# Reshaping a minibinder for a bacterial universal stress protein

The starting design was a 94-residue minibinder of helices and strands, and it had no reliably modelled position on its target, a universal stress protein from Bacillota.

Target sequence: MRVMVPIDGSEYSMKALEQGKEIAEKYNGDLLLVNVQKRIVSRPKPMSMDYDVGKFIEDDPNILHERGQHVLEKGLEKLKGSSVKVAVCLLIGDPADEILECAKRNEVDLIVIGSLGLTGISKFLMGSVSSKVVNNAHVPVMVVKKPA

Starting binder: MPLAIFRIMVSLASEFNLESIELFPIGAKEGAALLVFDVAGKTDEEKKEIAKEIKKEFKKKLKKAGFKLRSPMPSELDESGNRLKFTVDVEPLN

This is the structural model for those sequences.
């Protein structure tokens, strides 16, 4: 059994990781940690190299990969001591799209995802990423809410 | 070892358009991975040169960190021609 847990560093994603870990352990399965870094979109100039520097994302592309690495390393630290085999995916793109494509590509059996991400508004509402994943996944999705 | 290999792969983003890393530990042998780079808008000749440079730089970084490739690092373009994919299998340097 292969369990995917998308993580973004939020407490919702870390609770999802704990649940996904427990499921993978129970079924002697594999765990796939996924982080998706999305570029902060600025107003690009078509065909021209005359970029307005003040309108670009201030983040260096290397900073995006370093952020993703940091989040995934924190996830791996939480899995320390587990017997579960752990695979890691660092992706750049739209979080929901990349999660769904990664799940297909890696023949994932279950996606365990937090109900909200870094920009969570309410513990009773699903965020846009988790909503898209639930609506479009071809495998079961377990949505993990923050404990009351 | 998997974390060290992952860090080396991430470091390629400073020089190349790294899109994704999938690193899978397999039993007692670790280091099997898929690396994907965005080469959209490049000519066929540029894609070939980029593939050579990625392999060269990755082999250098692996050696410095005490690793080597277990097999040649095959590359292929996806069906769109926009993504350059590498299959990687890494082991400790003896």
């Amino acid at each position: 059994m292969r369990v995917m847990v998308p993580i973004d560093g939020s407490e919702y994603s870390m609770k999802a990781l704990e649940q996904g870990k427990e499921i993978a352990e129970k079924y002697n399965g594999d765990l796939l940690l996924v982080n998706v870094q999305k570029r902060i979109v600025s107003r690009p100039k078509p065909m021209s190299m005359d970029y307005d520097v003040g309108k670009f994302i201030e983040d260096d592309p290397n900073i995006l990969h370093e952020r993703g690495q940091h989040v995934l390393e924190k996830g791996l630290e939480k899995l320390k001591g587990s017997s579960v085999k752990v695979a890691v995916c660092l992706l750049i793109g739209d979080p929901a799209d990349e999660i769904l494509e990664c799940a297909k590509r890696n023949e994932v059996d279950l996606i365990v995802i937090g109900s909200l991400g870094l920009t969570g508004i309410s513990k009773f509402l699903m965020g846009s990423v988790s909503s898209k994943v639930v609506n479009n996944a071809h495998v079961p999705v377990m949505v993990v809410k923050k404990p009351a | 070892m998997p974390l060290a290999i992952f860090r080396i792969m991430v470091s390629l983003a400073s020089e190349f358009n790294l899109e994704s890393i999938e690193l899978f530990p397999i039993g007692a042998k670790e280091g099997a991975a898929l690396l994907v780079f965005d080469v959209a808008g490049k000519t066929d000749e540029e894609k070939k040169e980029i593939a050579k440079e990625i392999k060269k730089e990755f082999k250098k970084k692996l050696k410095k960190a005490g690793f080597k490739l277990r097999s040649p690092m095959p590359s292929e373009l996806d069906e769109s021609g926009n993504r350059l994919k590498f299959t990687v299998d890494v082991e400790p340097l003896n």

All structures and outcomes here are computational predictions, untested by experiment. Each design was made from, and compared with, the best one so far: the incumbent. Changed residues always belong to the binder.

## Ser14Asp + Phe24Met

The predicted effect of Ser14Asp + Phe24Met was negative. The first helix gained a charge and the first strand traded a ring for a flexible chain, but the binder still found no dependable site.

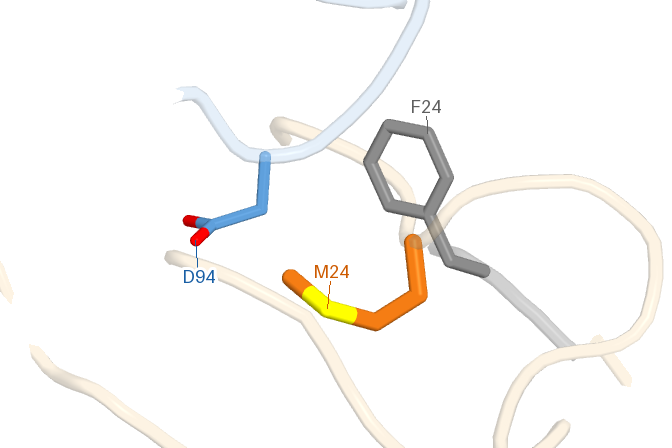
Phe24Met near target Asp94, with the old binder overlaid on the new pose; old side chains are gray, new ones orange and target residues blue. Throughout, dashed lines are the polar contacts of just the one model drawn; the discussion ignores those that don't recur across predictions.

## Phe6Val + Leu18Phe + Glu19Leu + Glu22Tyr

Phe6Val + Leu18Phe + Glu19Leu + Glu22Tyr gave a predicted loss. The first helix lost an aromatic ring, while the following loop and strand became more hydrophobic. Placement stayed uncertain, so contacts could not explain the result.

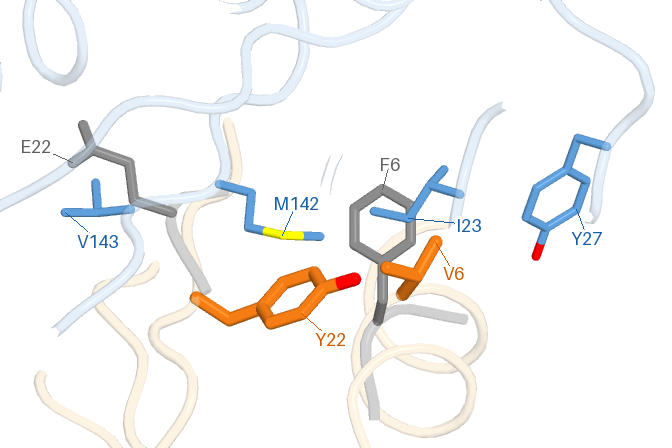
Glu22Tyr and Phe6Val with target Ile23, Tyr27, Met142 and Val143, the old binder overlaid on the new pose.

## Ser20Ala + Glu22Pro

Ser20Ala + Glu22Pro was predicted to be harmful. Proline lacks a backbone NH and often disrupts strands, a possible problem at position 22, though there was no trustworthy pose to check.

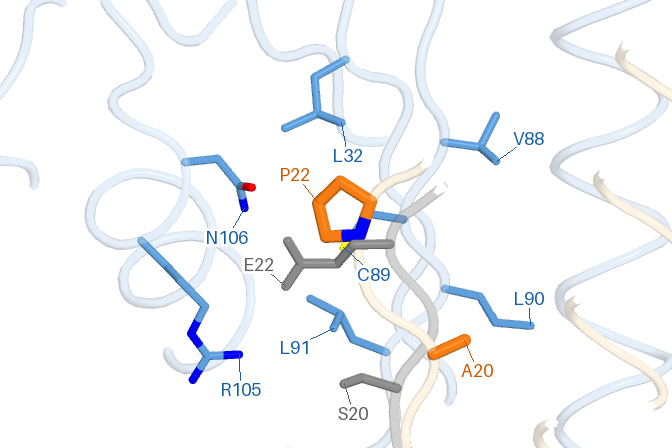
Glu22Pro and Ser20Ala with target Val88 through Leu91, Arg105 and Asn106.

## Leu3Glu + Ala13Ser + Glu22Lys + Leu23His

For Leu3Glu + Ala13Ser + Glu22Lys + Leu23His, the predicted effect was negative. Three nonpolar side chains in the first helix and strand became polar, and position 22 reversed its charge. The binding site remained unresolved.

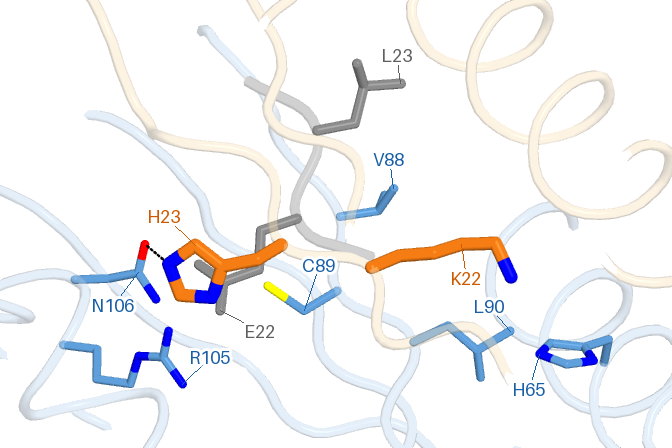
Glu22Lys and Leu23His with target His65, Val88, Cys89 and Arg105.

## Val10Asp + Leu23Val + Phe24Tyr + Pro92Asn

A predicted loss followed Val10Asp + Leu23Val + Phe24Tyr + Pro92Asn. Valine and tyrosine generally suit strands, while aspartate is a poor helix former, but no clear interface emerged to show what mattered.

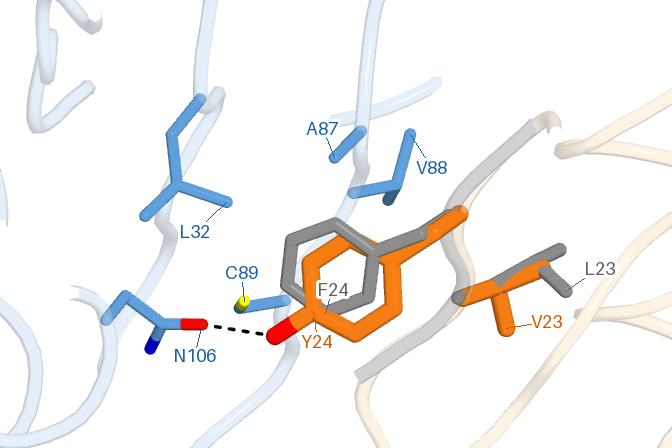
Phe24Tyr and Leu23Val with target Leu32, Ala87, Val88 and Cys89.

## Phe6Leu + Val36Ile + Glu53Lys + Phe67Tyr

Phe6Leu + Val36Ile + Glu53Lys + Phe67Tyr was predicted to be harmful. These changes, spread over two helices and two strands, were conservative apart from one charge reversal. None could be tied to a reliable contact.

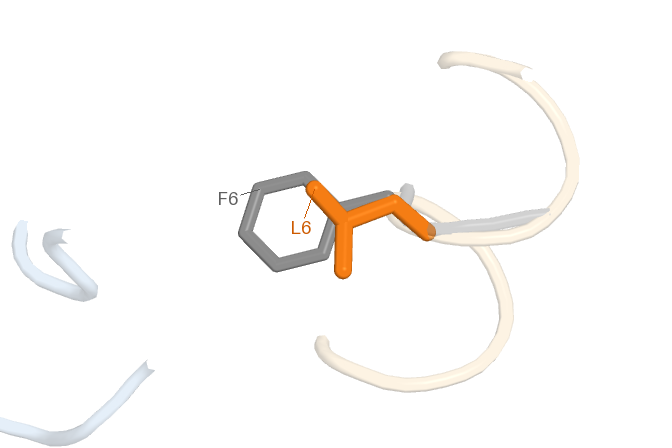
Phe6Leu, with the old binder overlaid on the new pose and no target residue near enough to draw.

## Phe6Ile + Arg7Glu

Phe6Ile + Arg7Glu brought a predicted loss. The first helix gave up a ring and swapped a positive charge for a negative one. Docking was still ambiguous, and the starting design remained the incumbent.

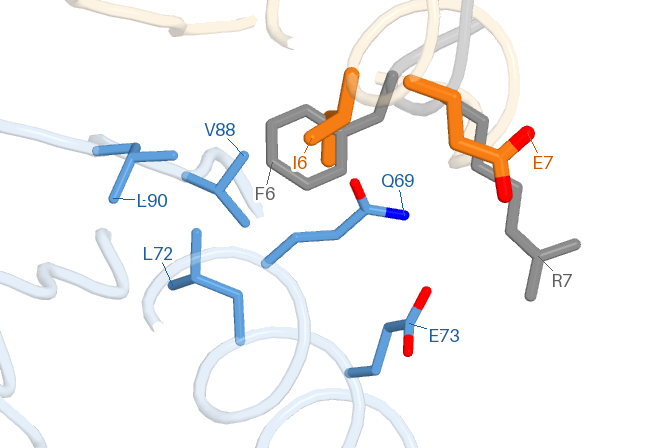
Phe6Ile and Arg7Glu with target Gln69, Leu72, Glu73, Val88 and Leu90.

## Glu22Gln + Leu23Phe

The predicted effect of Glu22Gln + Leu23Phe was positive, and this design became the incumbent. The previously unplaced binder now had a defined site. Its Gln22 lay against target Cys89 and hydrogen-bonded to Asn106. Its Phe23 rested on target Val88, and their backbones shared a hydrogen bond, as paired strands do.

The binder's first helix lay along a target helix, with Val10 against His65 and Gln69, and Arg7 forming a salt bridge with Glu73. Strand pairing plausibly helped fix this arrangement, but neither change could be credited alone.

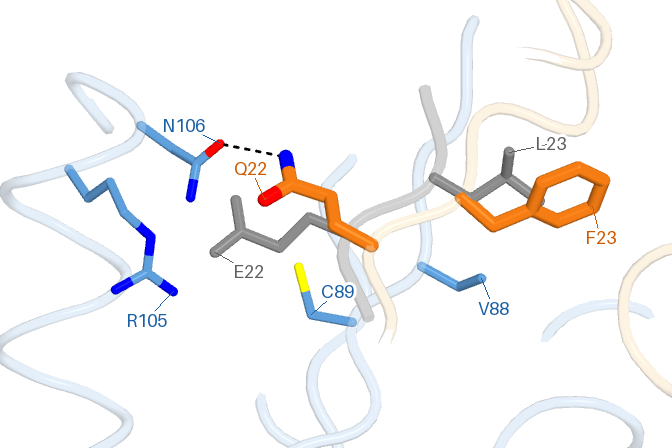
Glu22Gln and Leu23Phe with target Val88, Cys89, Arg105 and Asn106.

## Arg7Lys + Val10Asp + Gln22Gly + Pro25Glu

Arg7Lys + Val10Asp + Gln22Gly + Pro25Glu produced a large predicted loss, and the defined pose disappeared. All four original residues had touched the target. Aspartate and glutamate put charges where Val10 had met target His65 and Gln69 and Pro25 had met Leu76. Glycine removed the side chain that reached target Cys89 and Asn106. Any of these could have outweighed keeping a positive charge at position 7.

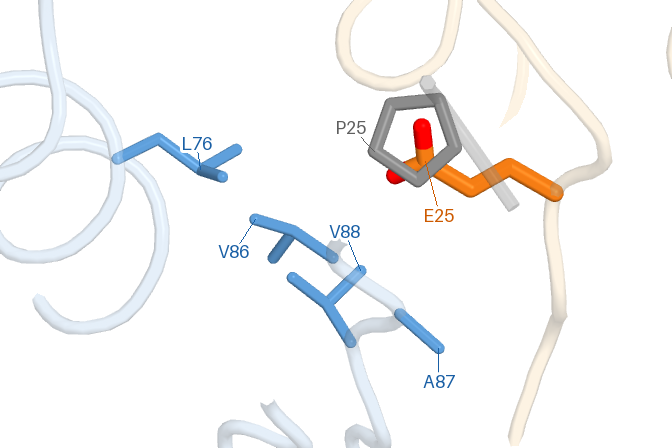
Pro25Glu with target Leu76, Val86, Ala87 and Val88, the variant overlaid on the earlier design's pose.

## Arg7Tyr + Leu18Gln + Phe24Lys + Ile26His

Arg7Tyr + Leu18Gln + Phe24Lys + Ile26His was predicted to be harmful. Tyr7 hydrogen-bonded to target Glu73 but could not replace arginine's salt bridge. Gln18 kept a backbone hydrogen bond to target His65 without leucine's packing, Lys24 still met Ala87, and His26 lost an already faint contact.

Elsewhere, binder Val10 and Ala13 left target His65, and Gln22 lost its bond to Asn106. New contacts with target Leu76 and Asn62 apparently did not compensate.

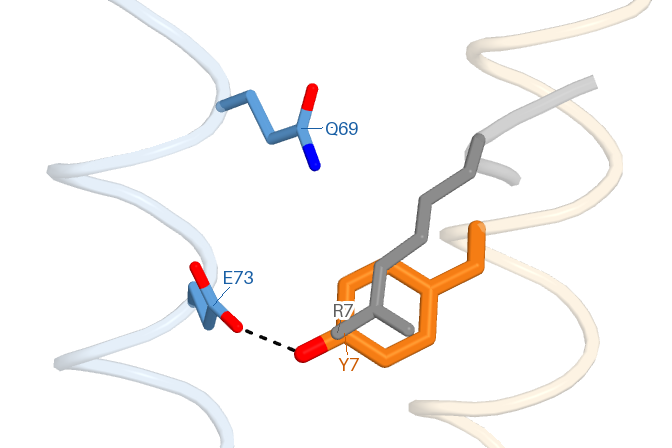
Arg7Tyr with target Gln69 and Glu73.

## Pro2Phe + Glu19Asp + Gln22Glu + Phe24Ile

Pro2Phe + Glu19Asp + Gln22Glu + Phe24Ile delivered a large predicted gain and became the incumbent. Pro2 had made no consistent contact, whereas Phe2 reached from the first helix onto target Leu76, Val86 and Val88, a hydrophobic patch well suited to a broad ring.

In the loop, Asp19 gave up a backbone pairing with target Ile92 but still leaned against it, adding a salt bridge to Arg39 and a backbone hydrogen bond to His65. Glu22 kept glutamine's contacts and added a salt bridge to target Arg105. Ile24 met target Ala87, as phenylalanine had.

Binder Ser14 also gained hydrogen bonds to target Asn62 and His65, and Ser20 to the Ile92 backbone, while Leu18 and Phe23 lost some packing. The new hydrophobic contact and two salt bridges offer a likely explanation, though their shares are unknown. The starting design also had Glu22, so that residue alone was not enough.

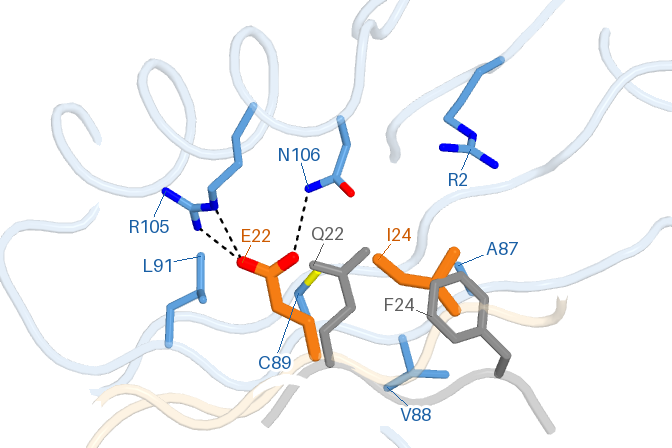
Gln22Glu and Phe24Ile with target Ala87, Cys89, Arg105 and Asn106.

## Phe6Leu + Val10Ile + Glu22Arg + Phe23Met

With Phe6Leu + Val10Ile + Glu22Arg + Phe23Met, the predicted effect was strongly negative. Phe6 had spanned target Gln69, Leu72, Glu73 and Val88, but the smaller leucine reached only Val88. Arg22 kept the Cys89 and Asn106 contacts while putting a positive charge beside target Arg105 in place of a salt bridge.

Ile10 added contact with target Leu90, and Met23 with Val88. Lost coverage and charge repulsion probably outweighed these additions.

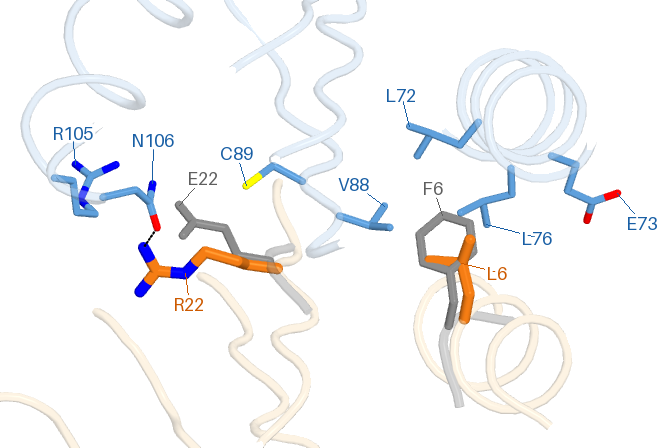
Glu22Arg and Phe6Leu with target Leu72, Glu73, Val88, Arg105 and Asn106.

## Leu3Asn + Ser14Thr + Phe23Trp + Ile26Gly

Leu3Asn + Ser14Thr + Phe23Trp + Ile26Gly led to a predicted loss. Asn3 lost leucine's contact with target Glu73. Thr14 kept the hydrogen bond to target His65 but only pressed against Asn62, while Trp23 preserved the backbone pairing with Val88.

Gly26 lost a glancing contact with target Lys85, neighbouring Gly27 lost its backbone bond to that residue, and Phe2 left target Val86. Several small losses may have added up.

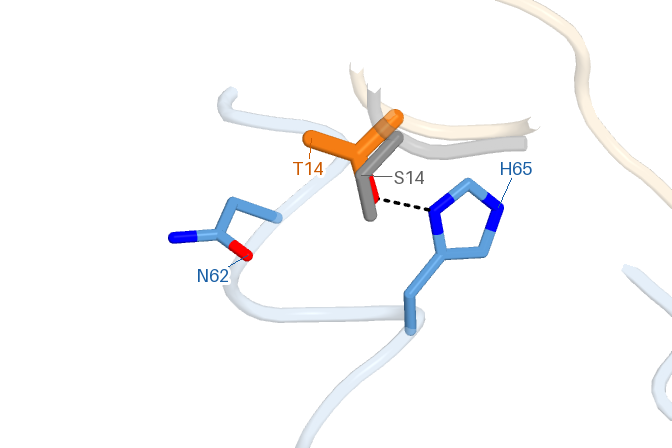
Ser14Thr with target Asn62 and His65.

## Leu18Lys + Asp19Leu + Pro25Leu + Arg83Ala

Leu18Lys + Asp19Leu + Pro25Leu + Arg83Ala was predicted to be very harmful. Lys18 kept its backbone bond to target His65, but Leu19 met only Pro61, giving up aspartate's links to Arg39, His65 and Ile92.

Pro25 had lain along target Lys85, Val86 and Ala87. Leu25 instead touched Leu76 and paired with the Val86 backbone, while binder Phe2 lost Val86 and Val88, perhaps through competition for that patch. Ala83 removed a positive charge near target Arg105, along with the contact there. Any relief from repulsion seemed too small to offset the other losses.

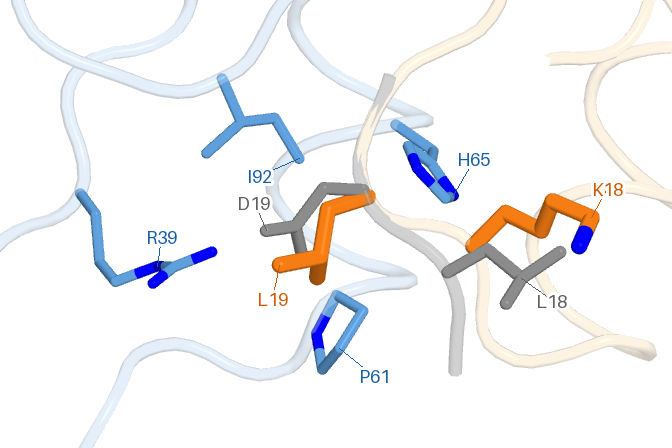
Asp19Leu and Leu18Lys with target Arg39, Pro61, His65 and Ile92.

## Leu3Glu + Phe67Tyr

Leu3Glu + Phe67Tyr was predicted to be harmless, with no clear gain, so the incumbent stayed. Glu3 left target Glu73 and only grazed Leu76, while binder Phe6 gained contact with target Leu90. Position 67, in the third strand, had no lasting target contact with either ring. Leu3's contact therefore looked dispensable.

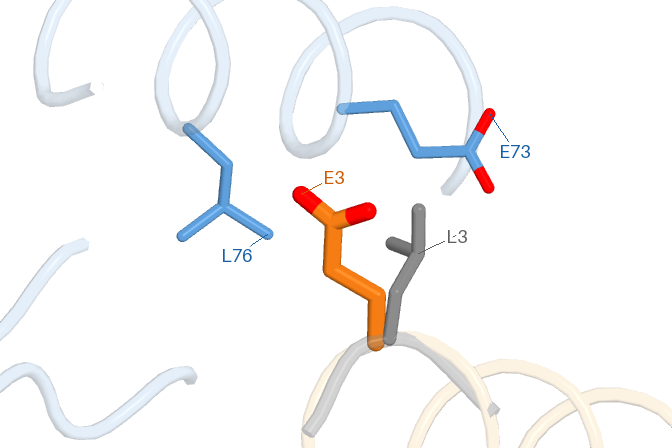
Leu3Glu with target Glu73 and Leu76.

## Phe2Leu + Asp19Glu + Phe23Leu + Ile24Phe

A large predicted loss came with Phe2Leu + Asp19Glu + Phe23Leu + Ile24Phe. Leu2 merely brushed target Val86, abandoning most of the patch the ring had covered. Glu19 kept the Arg39 salt bridge and paired with the Ile92 backbone, but lost the His65 bond. Binder Ser14 and Ser20 lost their hydrogen bonds too, suggesting that the longer acid shifted the loop.

Leu23 added packing with target Val88, and Phe24 with Leu32, apparently too little to compensate. Even chemically similar replacements seemed to differ in fit.

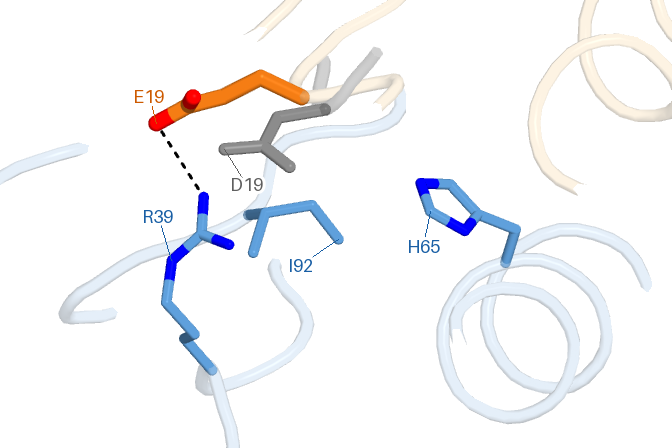
Asp19Glu with target Arg39, His65 and Ile92.

## Glu22Ser + Phe23Tyr + Pro25Ala + Ile26Gln

The predicted effect of Glu22Ser + Phe23Tyr + Pro25Ala + Ile26Gln was negative. The short, neutral Ser22 still touched target Cys89 but lost Arg105 and Asn106. Tyr23 kept the backbone pairing with target Val88. Ala25 retained only Lys85 of proline's three partners, Gln26 made no persistent contact, and binder Ile24 left target Ala87. Backbone pairing probably could not make up for the thinner side-chain support.

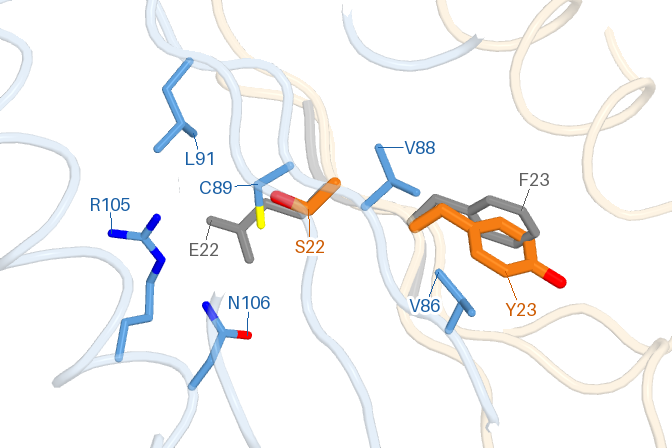
Glu22Ser and Phe23Tyr with target Val88, Cys89, Arg105 and Asn106.

## What the predictions favor

The best design came from Glu22Gln + Leu23Phe followed by Pro2Phe + Glu19Asp + Gln22Glu + Phe24Ile. Position 22 returned to glutamate, leaving four differences from the start, a large predicted gain and a confidently modelled interface.

Final binder: MFLAIFRIMVSLASEFNLDSIEFIPIGAKEGAALLVFDVAGKTDEEKKEIAKEIKKEFKKKLKKAGFKLRSPMPSELDESGNRLKFTVDVEPLN

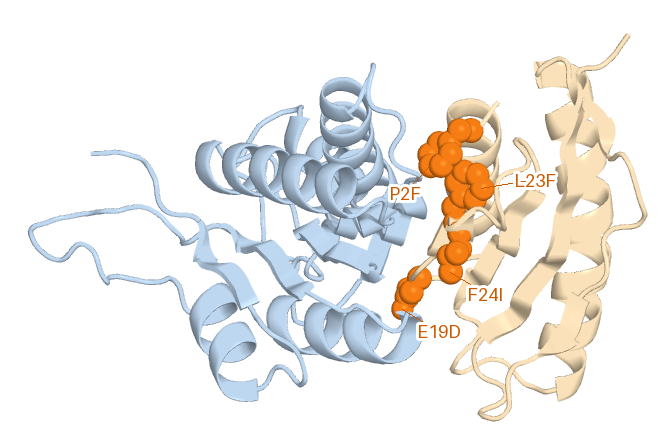
The final complex, with the target pale blue, the binder pale orange and side chains that differ from the start as orange spheres.

Because changes always came in groups, preferences at single positions are inferences. The predictions favor a binder that pairs a strand with the target's, joining its backbone at positions 21 and 23 to target Leu90 and Val88. Several large side chains preserved the bond at 23, though both improved designs had phenylalanine. Binder Ile24 and Pro25 extend the contact over target Lys85 to Ala87.

On the binder's first helix, they favor aromatic rings at 2 and 6 to cover target Leu72, Leu76, Val86 and Val88, and a nonpolar residue at 10 against His65 and Gln69. Positions 3 and 67 appear more forgiving.

Around that core, they favor matched charges: binder Arg7 for target Glu73, a short acid at 19 for Arg39, and glutamate at 22 for Arg105 and Asn106. Binder serines at 14 and 20 supply hydrogen bonds to target Asn62, His65 and the Ile92 backbone.

The changes to avoid, by these predictions, are shrinking the rings at 2 or 6, putting acids at 10 or 25, replacing Asp19 with a longer or hydrophobic residue, and making position 22 positive or too short to reach its partners.